The binder covered a stretch of β-strands and adjoining loops on the organic solvent tolerance-like N-terminal domain-containing protein from Halobacteriovoraceae. This surface mixed exposed hydrophobic side chains with charged ones and was bordered by helical segments. No binding was measured: all structures and outcomes described here are computed predictions.

Target sequence: MKIQLSVLLILTSFLSFAHDEGHGPALKDESMNGGKVAAIISALDVKKGRKAEMLYKGELVHDSRDLSTKVYIYDTNMKAIDLSSFAGEMQAVQIERGKEKTFTLKKDKSGKFYQGARPKNKRVPFNIDIRVLNGDKALFGAFDGLD

Starting minibinder, 72 residues: MEHVEGLELKAEPDKVIKVVVNGREVASFTSSEPFSPEDLIEIGFGAAYIARLYLSAVKEGRPFPRMKFKLQ

Co-folded model of the target and the binder:
Amino acid sequence: MKIQLSVLLILTSFLSFAHDEGHGPALKDESMNGGKVAAIISALDVKKGRKAEMLYKGELVHDSRDLSTKVYIYDTNMKAIDLSSFAGEMQAVQIERGKEKTFTLKKDKSGKFYQGARPKNKRVPFNIDIRVLNGDKALFGAFDGLD
Amino acid sequence: MEHVEGLELKAEPDKVIKVVVNGREVASFTSSEPFSPEDLIEIGFGAAYIARLYLSAVKEGRPFPRMKFKLQ
């Protein structure tokens, strides 16, 4: 079926297309750890753009010298939350001029943030999208304009 | 999209996509409306991530209950 073959077309045609659109409510909160703050929404609501309900706030901190990358997740008031029900791994996708590079962040031993090494970027700004499960809930966050 | 060995996506016409890893359905995405292009992109990323979580659980001998996601 032509519709049943849509999976291959999605992988080749639409992936770079979707990363240019809205990623939840705009945020102006001050960072807690010197990083970039973004809304965390349901991964099922990504197409809603700025109308998606904010479920959490995320903060991404990276070091361009060693490529270390940390992601913190807070409640909507930027207060630390218990991450024990969250999956031990977070998917991260670095987007640079339409090119996507997937990497993994792992929950730290403290259980308070995710960390890992990101790919080297050639230019700034670049973006990182994250996806993580909290139990059976799929979550999404977009950290745009990283330098 | 991340390449995950053994991952297959099985579409039933325009309202169900099943995430299958090494012959086992580990997740499904359903919708009351036909999936939009934006939905399919998100499902692609989600499927790769879930497949990796499943394979990690199998390697460590941990259970991985099947997941169901409804987009509506």

Helix 1 of the binder supplied most of the starting interface. Its Phe45, Tyr49 and Leu53 lay across the target strands bearing Gln91, Arg131 and Leu133, while its Asp39 and Glu42 formed salt bridges with target Lys47 and Arg131, respectively. Alongside, binder Met67, Phe69 and Leu71 covered a hydrophobic patch made by target Leu44, Leu133 and Ala138.

## Variant 1: p.Phe45Arg

In comparison to the starting design, the binder carrying p.Phe45Arg showed a large loss of predicted affinity. The phenylalanine had rested against target Gln91, Val93 and Arg131, with a backbone hydrogen bond to Gln91. With arginine, no reliable binding arrangement emerged. Losing the ring probably removed an important nonpolar surface, and a positive charge beside target Arg131 may have added repulsion.

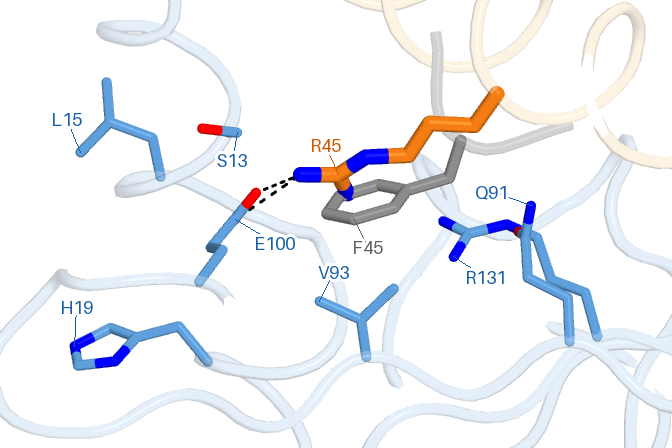
The p.Phe45Arg site, with the old side chain gray, the new one orange, and target residues including Gln91, Val93 and Arg131 blue. Dashes in these pictures mark polar contacts in a single prediction; the text counts only contacts that most of the models share.

## Variant 2: p.Phe45Leu

Following p.Phe45Leu, predicted binding was sharply reduced, and the binder again could not be placed with confidence. Leucine kept the position hydrophobic and uncharged, so the result suggested that the surface around target Val93 and Arg131 suited the breadth and flatness of an aromatic ring. Phe45 was retained.

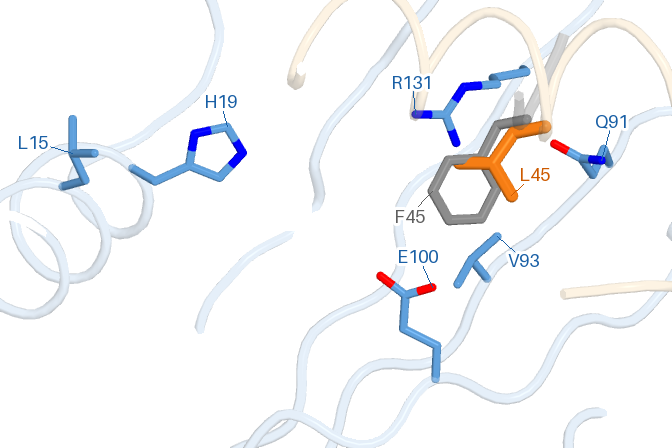
Binder mutation p.Phe45Leu beside target Gln91, Val93 and Arg131.

## Variant 3: p.Ile41Arg

The p.Ile41Arg variant was predicted to perform better against the target than the starting design. In helix 1, isoleucine had made nonpolar contact with target Leu15 and Ala18. In a shifted pose, arginine formed a hydrogen bond to target His19 and a salt bridge with Glu100. These polar interactions apparently outweighed its closeness to the like charge of target Arg131. This variant became the working design.

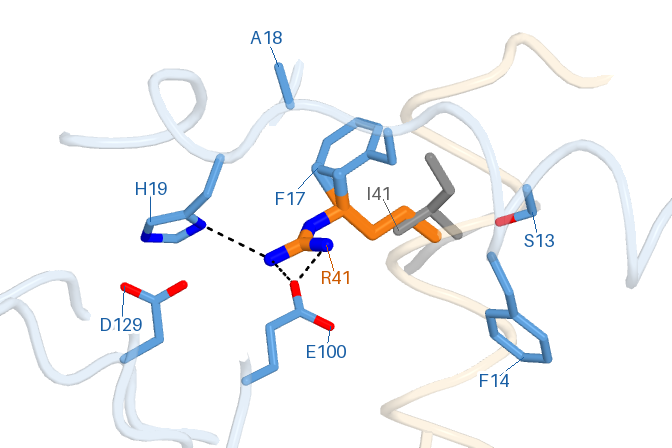
Binder mutation p.Ile41Arg with target Ala18, His19 and Glu100.

## Variant 4: p.Leu53Glu

Once the binder took on p.Leu53Glu, its engagement was expected to be severely impaired relative to the working design. Leucine had lain against target Ala87 and Leu133, whereas the glutamate variant had no dependable placement. A carboxylate is costly to strip of water, and these nonpolar side chains presumably offered nothing in return. Leu53 stayed.

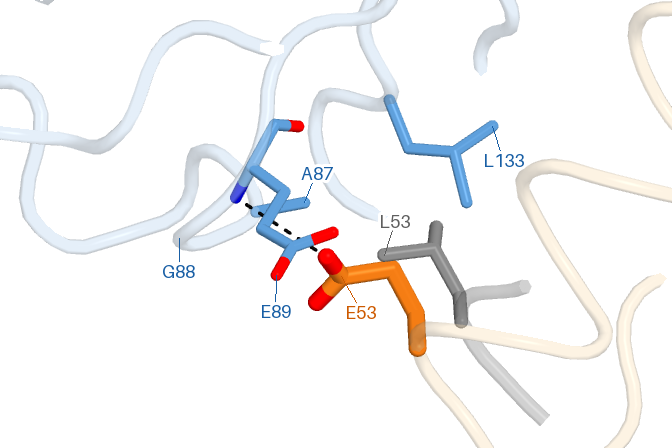
Binder mutation p.Leu53Glu near target Ala87, Glu89 and Leu133.

## Variant 5: p.Leu40Phe

The modelled affinity conferred by p.Leu40Phe trailed that of the working design, and the mutation was dropped. This helix 1 leucine had touched target Ile10 at the start, but by now had no consistent partner on the target, and phenylalanine found none either. The contacts did not explain the loss.

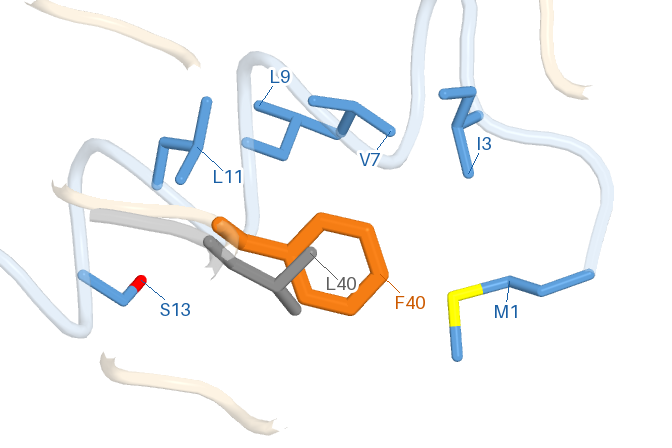
Binder mutation p.Leu40Phe, drawn with target Val7, Leu9 and Leu11.

## Variant 6: p.Arg41Ser

Compared with the working design, the binder carrying p.Arg41Ser showed a large drop in computed affinity. The hydrogen bond to target His19 and the salt bridge with Glu100 disappeared, serine made no lasting contact, and the binder moved. Polarity alone seemed insufficient, with arginine's reach and charge the likely advantages. Arg41 was kept.

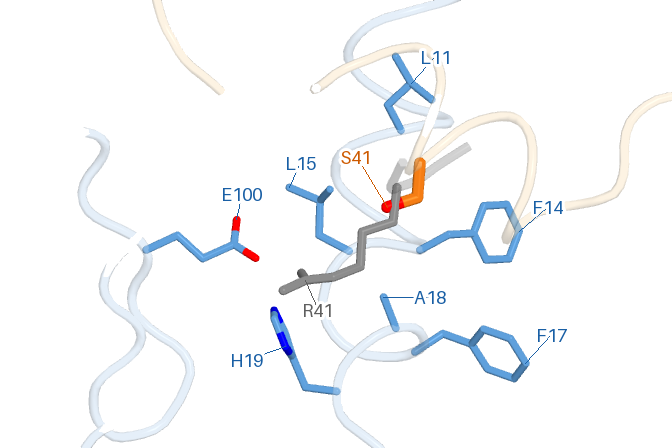
Binder mutation p.Arg41Ser with target Leu15, His19 and Glu100.

## Variant 7: p.Gly46Leu

Following p.Gly46Leu, predicted binding was enhanced. Glycine had offered the target no stable contact from this point in helix 1, whereas leucine reached target Ala43, Arg131 and Ala138. The pose adjusted, and binder Met67 gained contact with target Asp136. Leucine probably filled vacant space at the interface and may also have steadied the helix, which glycine tends to loosen. The mutation joined Arg41 in the working design.

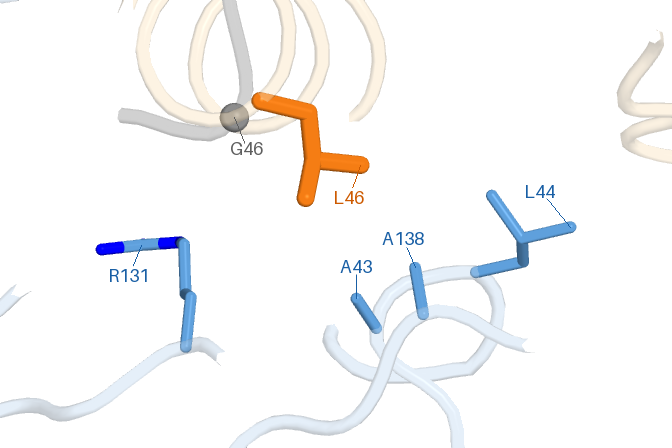
Binder mutation p.Gly46Leu among target Ala43, Leu44, Arg131 and Ala138.

## Variant 8: p.Phe45Val

The p.Phe45Val variant performed worse than the working design in the predictions and was set aside. Valine still met target Arg131 but lost the contact with Val93 and the backbone hydrogen bond to Gln91. As the binder shifted, its Glu2 left target Thr102 and its Leu46 left target Arg131. A short, β-branched side chain apparently could not span the surface that the ring had covered.

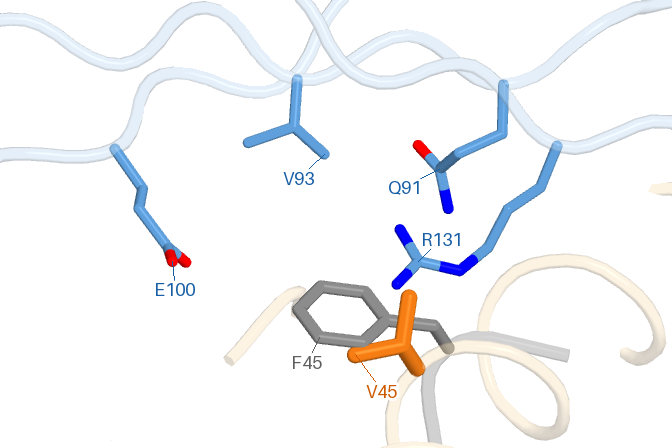
Binder mutation p.Phe45Val with target Gln91, Val93, Glu100 and Arg131.

## Variant 9: p.Lys70Arg

With p.Lys70Arg, the binder's engagement was expected to be preserved. Either side chain at this strand 4 position only grazed target Leu44, although the pose changed. Exchanging one positive residue for another at the margin seemed to matter little, and Lys70 remained.

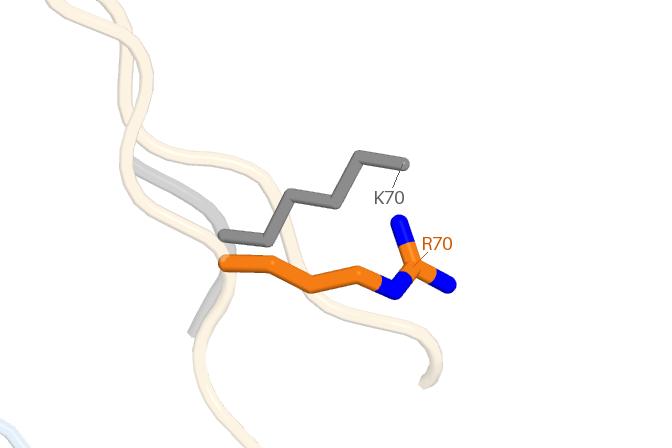
Binder mutation p.Lys70Arg, with no target residue near enough to be drawn.

## Variant 10: p.Pro37Tyr

The predicted affinity conferred by p.Pro37Tyr roughly equalled that of the working design. Neither residue held a contact with the target from this helix 1 position. A change of pose brought binder Phe45 against target Glu100 and binder Phe69 against target Ala138, without evident net benefit. The tyrosine was not adopted.

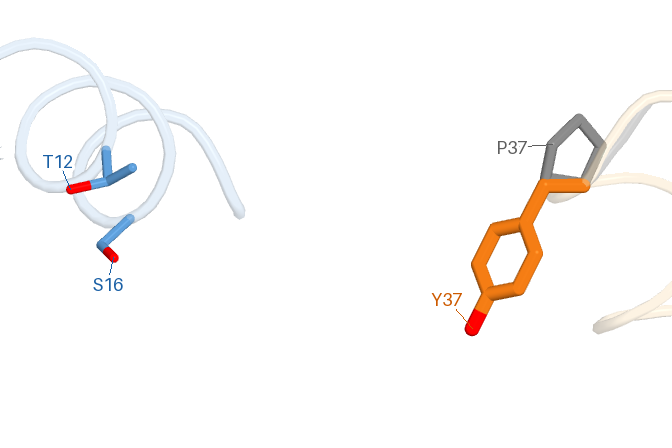
Binder mutation p.Pro37Tyr with target Thr12 and Ser16.

## Variant 11: p.Pro37Ser

In comparison to the working design, the binder carrying p.Pro37Ser showed essentially no change in modelled affinity. Serine, like proline, had no regular target partner. The repositioned binder gained a hydrogen bond from its Arg52 to target Thr104 and a contact between its Phe69 and target Ala138. Added contacts elsewhere again brought no clear advantage, and Pro37 stayed.

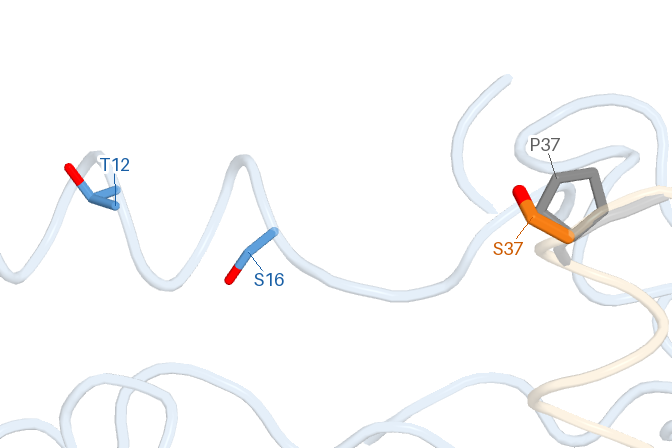
Binder mutation p.Pro37Ser with target Thr12 and Ser16.

## Variant 12: p.Glu2Tyr

Following p.Glu2Tyr, computed binding was practically unaltered. Tyrosine leaned on target Thr102 from a binder loop, as glutamate had, suggesting that this contact did not depend on charge. The pose shifted, and binder Arg52 gained a salt bridge with target Glu89 and a hydrogen bond to Thr104. Such polar pairs compete with water, which may explain their small effect. Glu2 was retained.

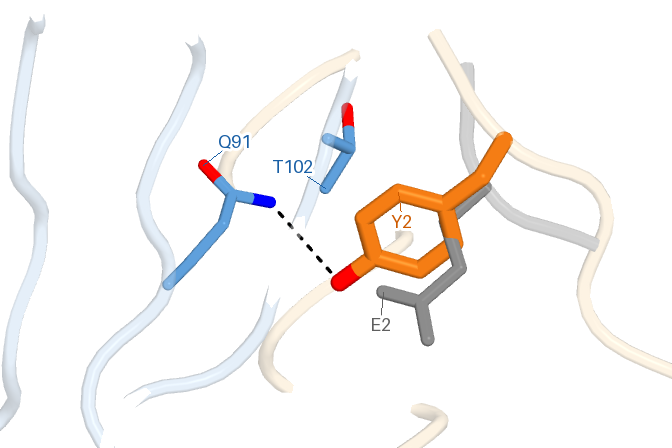
Binder mutation p.Glu2Tyr beside target Gln91 and Thr102.

## Variant 13: p.Pro13Gly

The p.Pro13Gly variant was predicted to perform better than the working design. Neither residue in this binder loop made persistent contact with the target, so direct contacts offered no explanation. The pose did change, and glycine's greater backbone freedom may have let the binder settle more favorably. Gly13 was carried forward with Arg41 and Leu46.

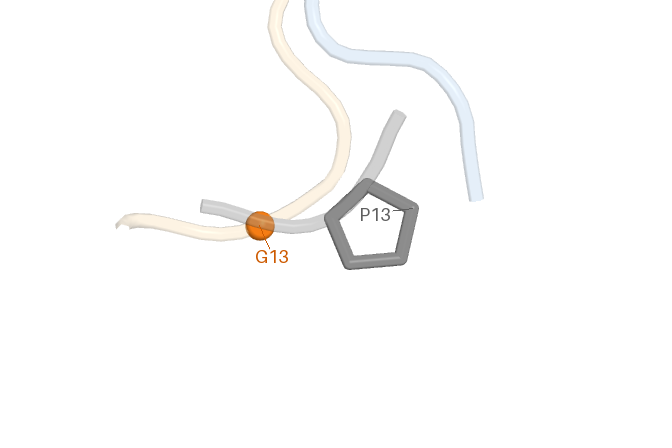
Binder mutation p.Pro13Gly, with no target residue close enough to appear.

## Variant 14: p.Pro37Leu

When the binder took on p.Pro37Leu, its predicted engagement was preserved. Proline now brushed target Leu15, while leucine made no sustained contact, and binder Phe29 lost its contact with target Leu44. Neither interaction appeared essential. The working design kept its proline.

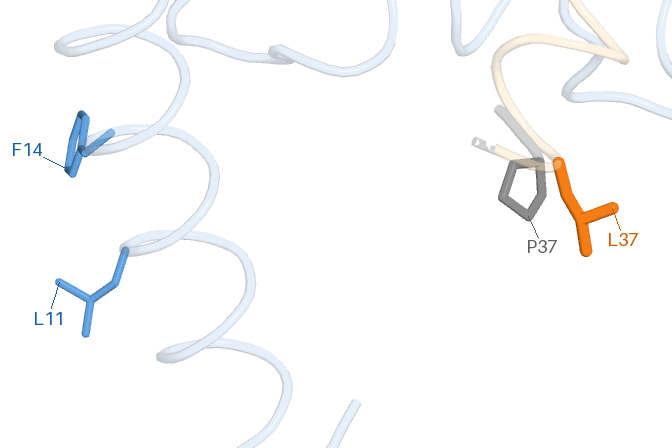
Binder mutation p.Pro37Leu with target Leu11 and Phe14.

## Variant 15: p.Leu40Ala

The computed affinity conferred by p.Leu40Ala about matched that of the working design, which was left unchanged. Shortening the side chain removed only a glancing contact with target Leu8. Together with the phenylalanine result, this suggested that the position tolerated lost bulk better than an added ring, although the two mutations were made in different backgrounds.

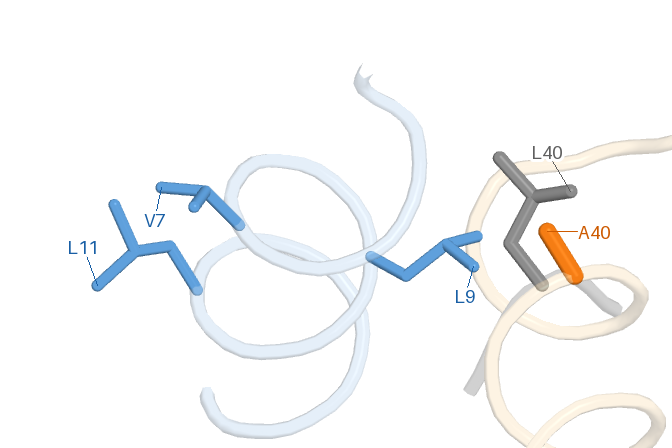
Binder mutation p.Leu40Ala, drawn with target Val7, Leu9 and Leu11.

## Variant 16: p.Leu9Phe

Relative to the working design, the binder carrying p.Leu9Phe showed no appreciable change in predicted affinity. The leucine in binder strand 1 had only skimmed target Leu8, and phenylalanine established no regular contact. The larger hydrophobic surface apparently went unused, and the mutation was not kept.

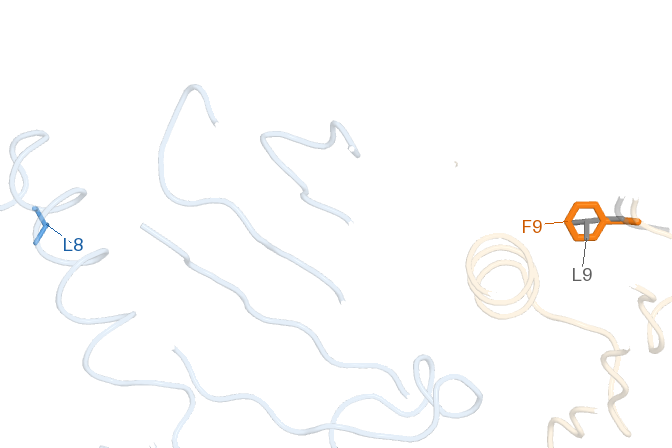
Binder mutation p.Leu9Phe with target Leu8.

## The resulting design

The best design overall combined p.Pro13Gly, p.Ile41Arg and p.Gly46Leu. It ranked far above the start in predicted binding, and its interface was modelled with confidence.

Final sequence: MEHVEGLELKAEGDKVIKVVVNGREVASFTSSEPFSPEDLREIGFLAAYIARLYLSAVKEGRPFPRMKFKLQ

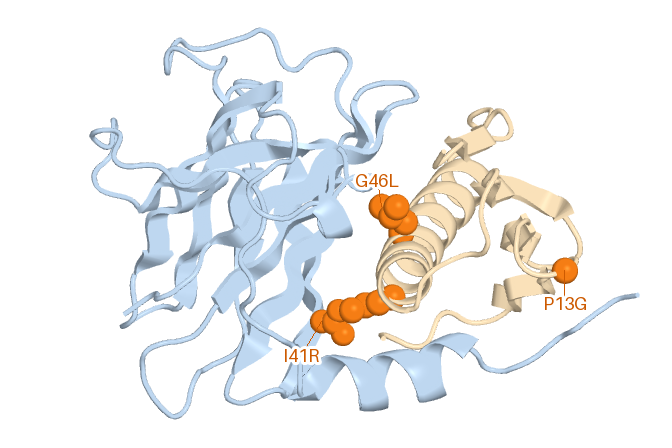
The whole final complex, with the target pale blue, the binder pale orange, and the side chains that differ from the start as orange spheres.

The predictions favored a binder whose helix 1 presented a hydrophobic face to the target. That meant an aromatic ring at position 45 against target Val93 and Arg131, leucine at 46 reaching target Ala43 and Ala138, and a nonpolar side chain at 53 against target Leu133. Beside this face, they favored a long, positive side chain at 41, paired with target Glu100. Glycine was preferred to proline at loop position 13, for uncertain reasons.

Other binder residues contributed contacts but were never varied. Tyr49 hydrogen-bonded to the backbone of target Glu89 and Leu133, Asp39 and Glu42 kept their salt bridges, and Met67, Phe69 and Leu71 covered the neighboring hydrophobic patch.

The substitutions tried at binder positions 2, 9, 37 and 70 made little difference. The changes to avoid, according to the predictions, were an aliphatic or positive replacement for Phe45, a negative charge at 53, a short polar residue at 41, and a bulky ring at 40.